Q: How does a small helical binder grip a surface that mixes charges of both signs with tyrosines and exposed loop backbone? That is the problem at this site on low molecular weight protein-tyrosine phosphatase.

The target sequence is: MKRVLVLCTGNSCRSQIAEGYLRHFAGDAAEIYSAGIETHGVNPKAIEIMKRDGIDISGHTSNNVNEYTGIEFDYVITVCDNAKESCPYFPTNAVKLHYNFPDPAKAKGNDEEVMEQFREVREMIRKYAQNFVNENLKN

The starting minibinder is: SNPGFASAEARRQFFDRVRQIRRAAEVNGKAFFRRRIRELARKFVSIGLLTPEKAAELVRELIAAQ

The predicted pose of the binder on its target:
């Protein structure tokens, strides 16, 4: 059983969406964790946008990365946007991976425009997660 | 079956998180486990994914088994 940790700053949007898709694609091949450094709960827009793709993340929790110090992970994936934010650091012997995703929580516009940004980021994360699982967790 | 849970998916999410809390408790101790299990159960009840009666039963069983 592989253990995968997904990190972003708040563990409210990008890493929650990633956890949802990683768990969906990996099934029993891996345990999927997510965490952040400034946890504020799961963003309701993330729950809604995932529901629109048939994935229920309403039971997800927002977790502090400090909870997981000392756990051995096989993969640690950071999903923050390095150009616009400080990415969490997690000391580990795991394979460390990174992919820049825009932060949809910072999207501007009316509700419809903001949800479209969530959808766009969701699609980027879905594609990444599917490829990650196929290349690294299911041989 | 998923008695007390709103759905099979809710049950799966609950026990996935229990497994993660148990692993973290190997490092953080039994008081951490008890605290996080109670928090998880309260969260699931508050959002309608788990009944209060089943939550109380699960918390008692999980704490007794740790």
């Amino acid at each position: 059983m592989k253990r995968v940790l997904v990190l972003c700053t708040g563990n409210s949007c990008r890493s929650q969406i990633a956890e949802g898709y990683l768990r969906h694609f990996a099934g029993d091949a891996a345990e999927i964790y997510s965490a952040g450094i400034e946890t504020h709960g799961v963003n309701p827009k993330a729950i809604e946008i995932m529901k629109r793709d048939g994935i229920d993340i309403s039971g997800h929790t927002s977790n502090n990365v400090n909870e997981y110090t000392g756990i051995e992970f096989d993969y640690v994936i950071t999903v923050c946007d390095n150009a616009k934010e400080s990415c969490p650091y997690f000391p580990t012997n795991a394979v460390k991976l990174h992919y820049n995703f825009p932060d949809p929580a910072k999207a501007k516009g009316n509700d419809e425009e903001v949800m479209e940004q969530f959808r766009e980021v969701r699609e980027m994360i879905r594609k990444y997660a599917q490829n990650f699982v196929n290349e690294n967790l299911k041989n | 079956s998923n008695p007390g849970f709103a759905s099979a998916e809710a049950r799966r999410q609950f026990f996935d998180r229990v497994r993660q809390i148990r692993r973290a408790a190997e490092v953080n101790g039994k008081a951490f486990f008890r605290r996080r299990i109670r928090e998880l159960a309260r969260k699931f009840v508050s959002i309608g994914l788990l009944t209060p009666e089943k939550a109380a039963e699960l918390v008692r069983e999980l704490i007794a088994a740790q």

A: Polar groups give up water on binding, so they need suitable partners. On the binder's first helix, D16, R17 and R19 form salt bridges with target R23, E67 and E31 respectively, while Q13, Q20 and N28 hydrogen-bond to target backbone. The second helix meets target G59, H60, N63 and E67. All structures and effects here come from computation, not experiment. Each variant is made from the reference, the best design so far, and compared with it.

Q: Is R12→K/D16→E/Q20→K predicted to be deleterious to binding?

A: Yes, severely. In the reference, binder R12 and D16 both meet target R23, and Q20 hydrogen-bonds to the backbone of target I32 while resting on Y33. The variant cannot be placed reliably, so its contacts are unknown, and no single mutation can be blamed.

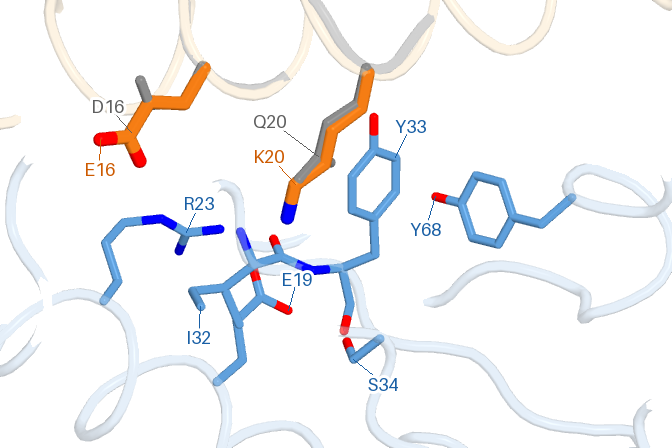
Q20→K and D16→E are laid onto the reference pose near target R23, I32 and Y33, with old side chains gray, new ones orange and target residues blue. Here and below, any dashes link polar atoms that lie close in one sampled model; a bond that most other predictions lack is treated as absent in the text.

Q: Relative to the reference, would Q13→L be expected to raise or lower binding?

A: Lower it, most likely. Binder Q13 hydrogen-bonds to the backbone of target D56 and G59, which a leucine side chain cannot do. That may be the cost in this background, though the variant's pose is too uncertain to tell.

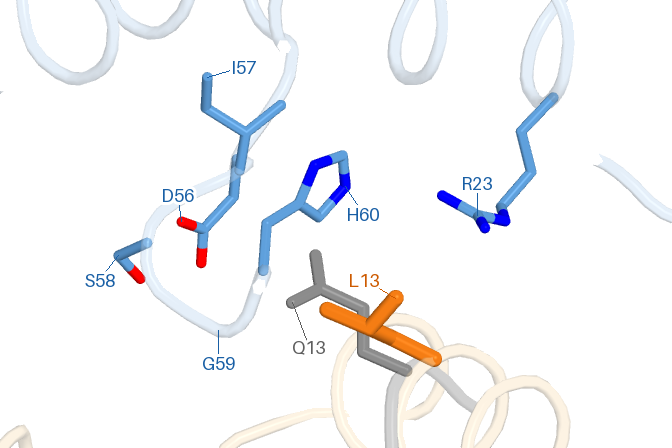
Q13→L is shown near target R23, D56, G59 and H60.

Q: Does R17→M/A24→G/F32→R make this a weaker binder in the predictions?

A: Yes, a far weaker one. Binder R17 hydrogen-bonds to target T61, N63 and Y68 and pairs with E67. Binder F32 rests on that same glutamate, and A24 grazes it. No trustworthy pose emerges for the variant, but methionine cannot reproduce arginine's polar network, and glycine may loosen the helix.

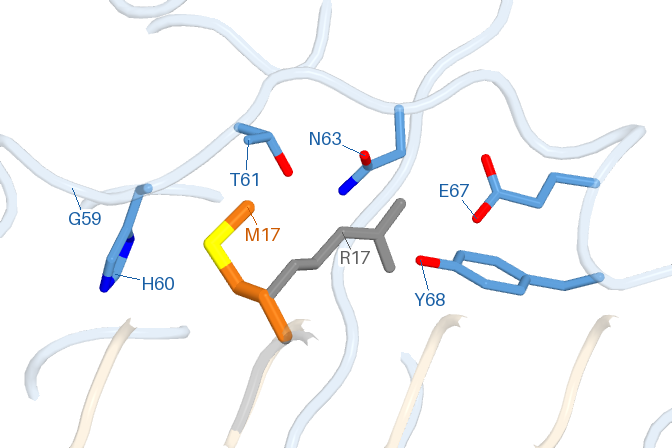
R17→M is laid onto the reference pose among target T61, N63, E67 and Y68.

Q: True or false: the V27→N variant is predicted to bind less tightly than the reference.

A: False; predicted binding is roughly equal. Either side chain only brushes the target loop around T69 and G70, which suggests a peripheral position. Binder R17 exchanges its bonds to target N63 and E67 for a salt bridge with E19. The starting design remains the reference.

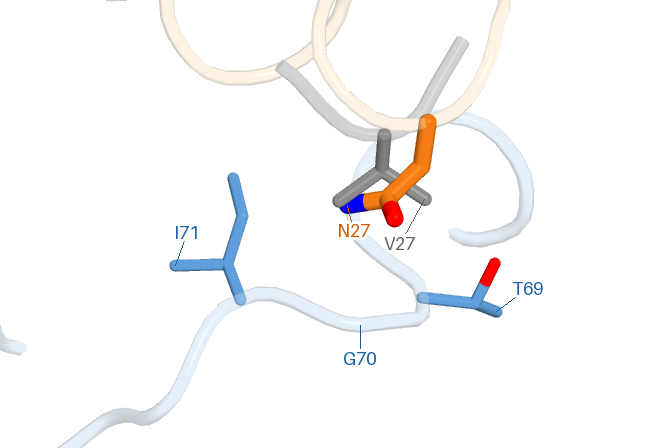
V27→N is shown beside target T69, G70 and I71.

Q: Is K43→H deleterious to predicted binding?

A: No; it is advantageous, and is carried forward. On the second helix, K43 hydrogen-bonds to the backbone of target H60, whereas histidine only skims target S58, H60 and T61. Binder Q13 also settles against target G59, but these contacts do not clearly explain the gain.

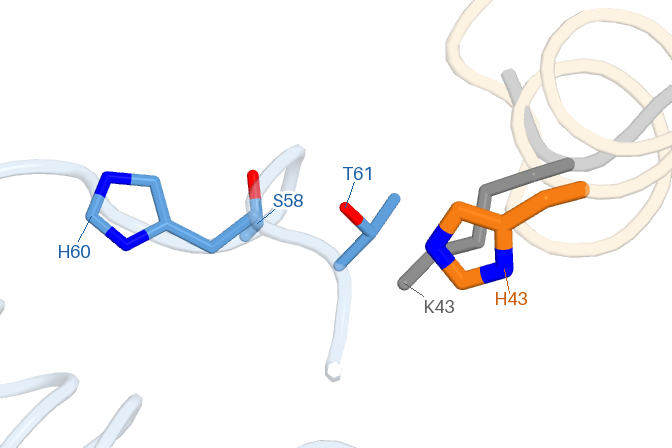
K43→H is shown beside target S58, H60 and T61.

Q: Would Q13→R/Q20→I/R42→E be expected to raise or lower binding?

A: Lower it, most likely by a lot. Binder R13 gains a salt bridge with target D56 but lacks glutamine's bond to G59. Binder I20 stays against target Y33 but cannot bond to the I32 backbone, and position 42 has no lasting contact either way. Binder D16 also loses its salt bridge with target R23. Together, the losses seem to outweigh the new pairings.

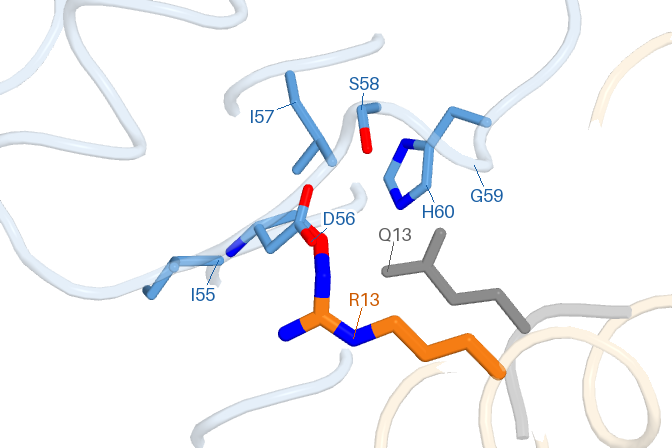
Q13→R is shown along the target stretch from I55 to H60.

Q: Does R12→Q make this a weaker binder?

A: Yes, it is predicted to be much weaker. Binder R12 lies close to target R23, so removing a like charge might look helpful. Yet the glutamine variant has no dependable pose, and the contacts leave the loss unexplained.

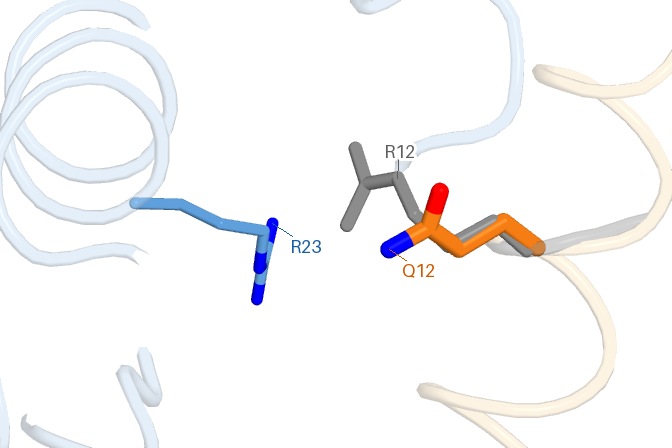
R12→Q is shown next to target R23.

Q: True or false: the I47→M variant binds less tightly than the reference.

A: False; computed binding is about equal. On the second helix, isoleucine just reaches target S58, while the longer methionine lies against it. Binder H43 gains a bond to target H60's backbone, but D16 loses its salt bridge with target R23. These shifts may cancel, and the mutation is not kept.

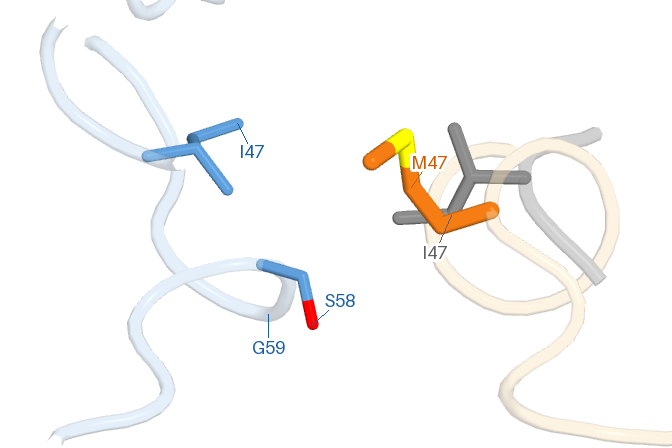
Binder I47→M is shown with target S58, G59 and the target's own I47.

Q: Is N28→Q/R36→K/I47→V deleterious to binding?

A: No; it is predicted to be highly advantageous, and becomes the reference. Binder position 28 moves its hydrogen bond from the backbone of target E67 to that of N66. K36 keeps arginine's salt bridge with target E67 but not its bond to N63, and V47, like isoleucine, grazes target S58.

Meanwhile, binder Q13 lets go of target G59, and binder H43 settles onto that glycine, bonding to the backbone of target S58 and H60. Better seating on this loop may explain the gain, but no one mutation can take the credit.

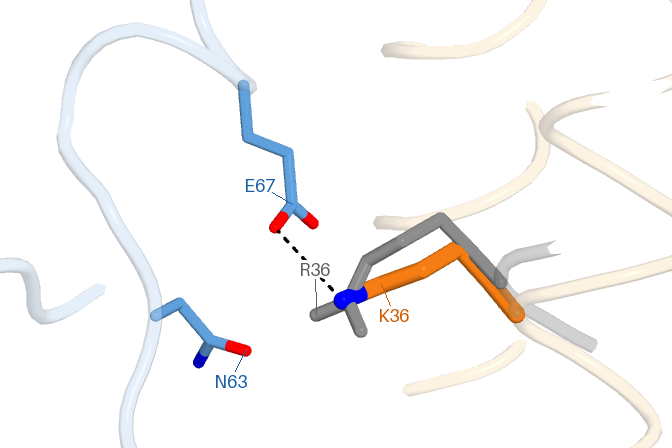
R36→K is shown with target N63 and E67.

Q: Relative to this reference, would D16→L/R19→A/H43→F be expected to raise or lower binding?

A: Lower it sharply, most likely. L16 leans on target R23, which aspartate only brushes in this reference, and A19 gives up a faint contact with target E31. F43 still covers target G59 and T61 but lacks the ring nitrogens for histidine's hydrogen bonds. That is a plausible cause, though the mutations come together.

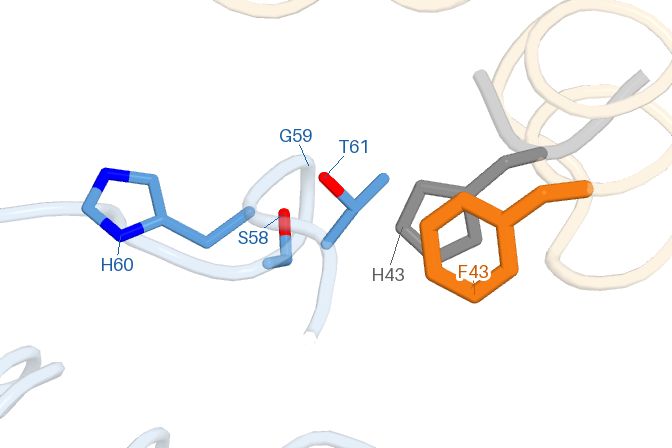
H43→F is shown against target S58, G59, H60 and T61.

Q: Does H43→M alone make this a weaker binder?

A: Yes, far weaker by prediction. Methionine makes only glancing contact with target S58 and G59, losing both histidine's backbone bonds and its close fit. This loop appears to suit a compact ring that can also hydrogen-bond.

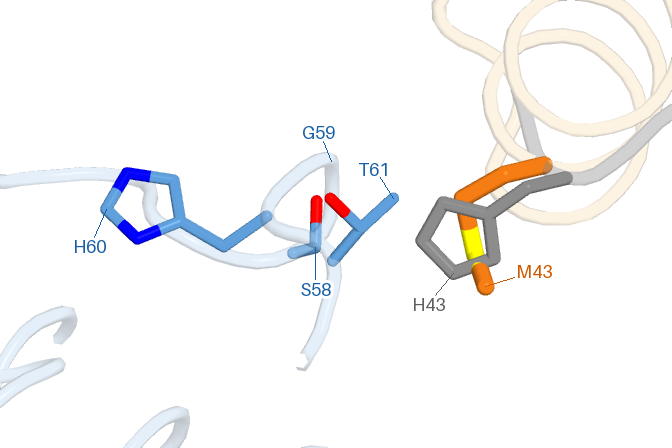
H43→M is shown beside the target loop from S58 to T61.

Q: True or false: Q13→L, made in the present reference, binds less tightly.

A: False; it is predicted to bind more tightly, and is carried forward. Here Q13 touches target R23 and bonds to the backbone of D56. Leucine nestles against target R23, G59 and H60, and binder D16 regains its salt bridge with target R23.

The same mutation is unfavorable in the starting design. Perhaps glutamine is now dispensable because its bond to target G59 is already gone and binder H43 holds the loop.

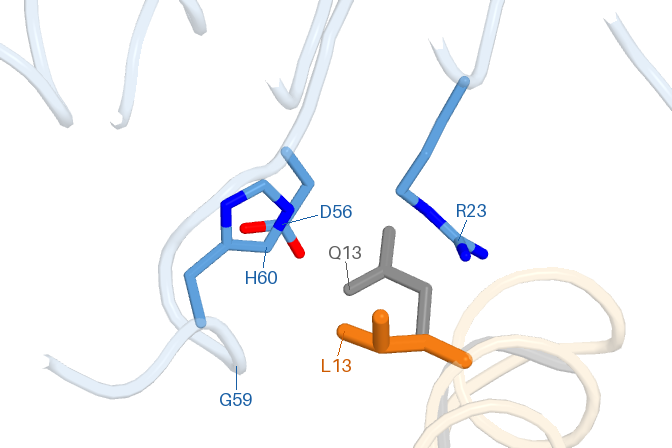
Q13→L is shown among target R23, D56, G59 and H60.

Q: Is A24→L deleterious to predicted binding?

A: Yes, strongly. On the first helix, alanine lightly touches target E67, Y68 and I71, while leucine presses on Y68 and I71. Binder R17 loses its hydrogen bonds to target T61 and N63 and pairs with E19. The added bulk may shift the helix, so more local contact need not mean a better fit.

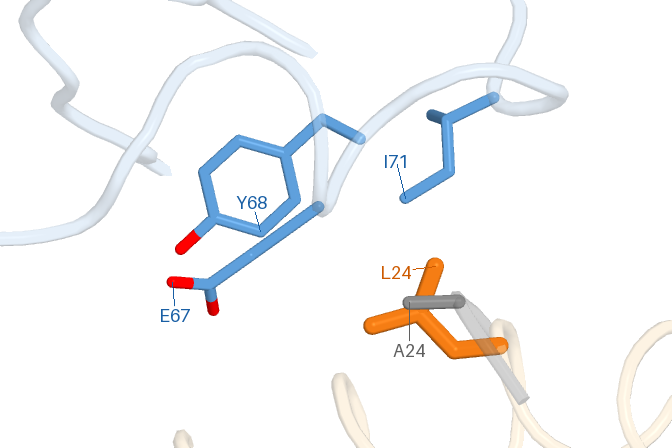
A24→L is shown facing target E67, Y68 and I71.

Q: Would Q20→I/Q28→K/V47→S be expected to raise or lower binding?

A: Lower it, most likely. I20 lies against target Y33 and Y68 but forfeits the bond to I32's backbone, and K28 loses the bond to target N66. S47 replaces valine's packing against target S58 with a backbone hydrogen bond, while binder D16 parts from target R23. The new contacts apparently do not repay the losses.

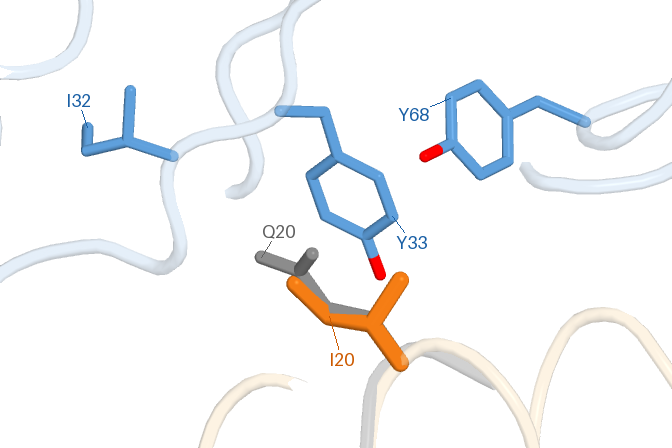
Q20→I is shown with target I32, Y33 and Y68.

Q: Does R12→S make this a weaker binder?

A: Not weaker, just equivalent in the predictions, so R12 stays. Serine removes the like charge near target R23 and hardly reaches that residue. Binder R17 trades its hydrogen bonds to target T61, N63 and Y68 for a salt bridge with E19. Arginine at 12 thus seems inessential here, despite the result for glutamine in an earlier background.

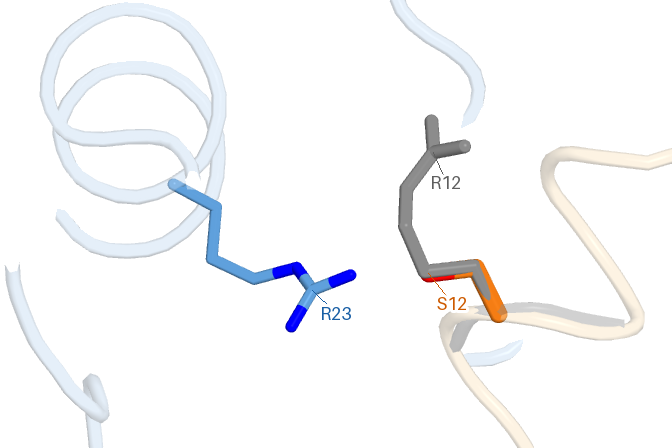
R12→S is shown next to target R23.

Q: True or false: the D16→W variant binds less tightly than the reference.

A: True, it is modelled to bind less tightly. Both side chains lie against target R23, but only aspartate forms a salt bridge. An aromatic face seems a poor substitute for the opposite charge.

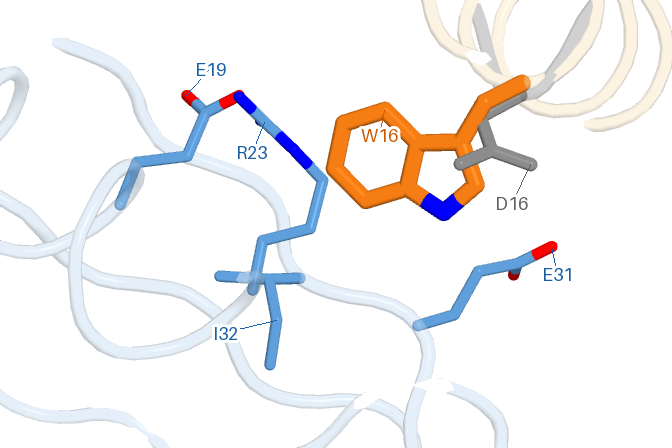
D16→W is shown near target E19, R23, E31 and I32.

Q: Which design ranks best overall?

A: The one carrying Q13→L/N28→Q/R36→K/K43→H/I47→V. It ranks far above the start, and its interface is predicted with confidence.

Its sequence is: SNPGFASAEARRLFFDRVRQIRRAAEVQGKAFFRRKIRELARHFVSVGLLTPEKAAELVRELIAAQ

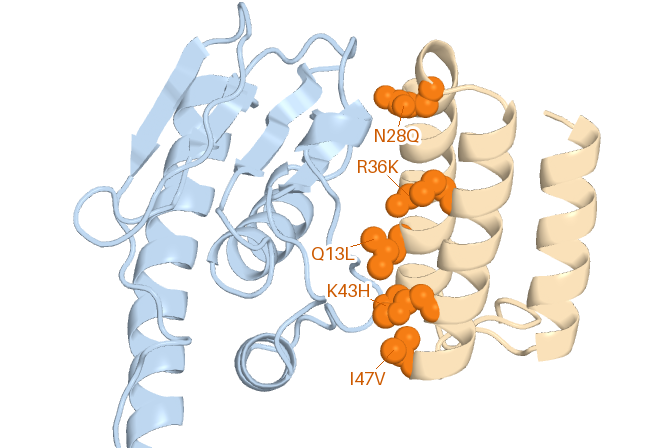
The final complex is shown with the target pale blue, the binder pale orange and the side chains that differ from the start as orange spheres.

Q: What does this target want from a binder?

A: The predictions favor hydrogen bonds to exposed backbone, with close packing beside them. The clearest case is histidine at binder position 43, on the target's S58 to T61 loop. Leucine at 13 is favored in the design where that histidine is well seated. The favored design also has glutamines at 20 and 28 reaching the backbone of target I32 and N66, although neither is tested alone.

Around these, it pairs charges: binder D16 with target R23, binder R23 with target E31, and binder K36 with target E67. Binder R17 supplies a long polar side chain for target T61, N63 and Y68, while binder F32, F44 and V47 add nonpolar packing. Positions 27 and 47 tolerate some change, and position 12 gives mixed results.

The predictions argue against leucine's bulk at 24, tryptophan in place of the acid at 16, and nonpolar replacements for histidine at 43.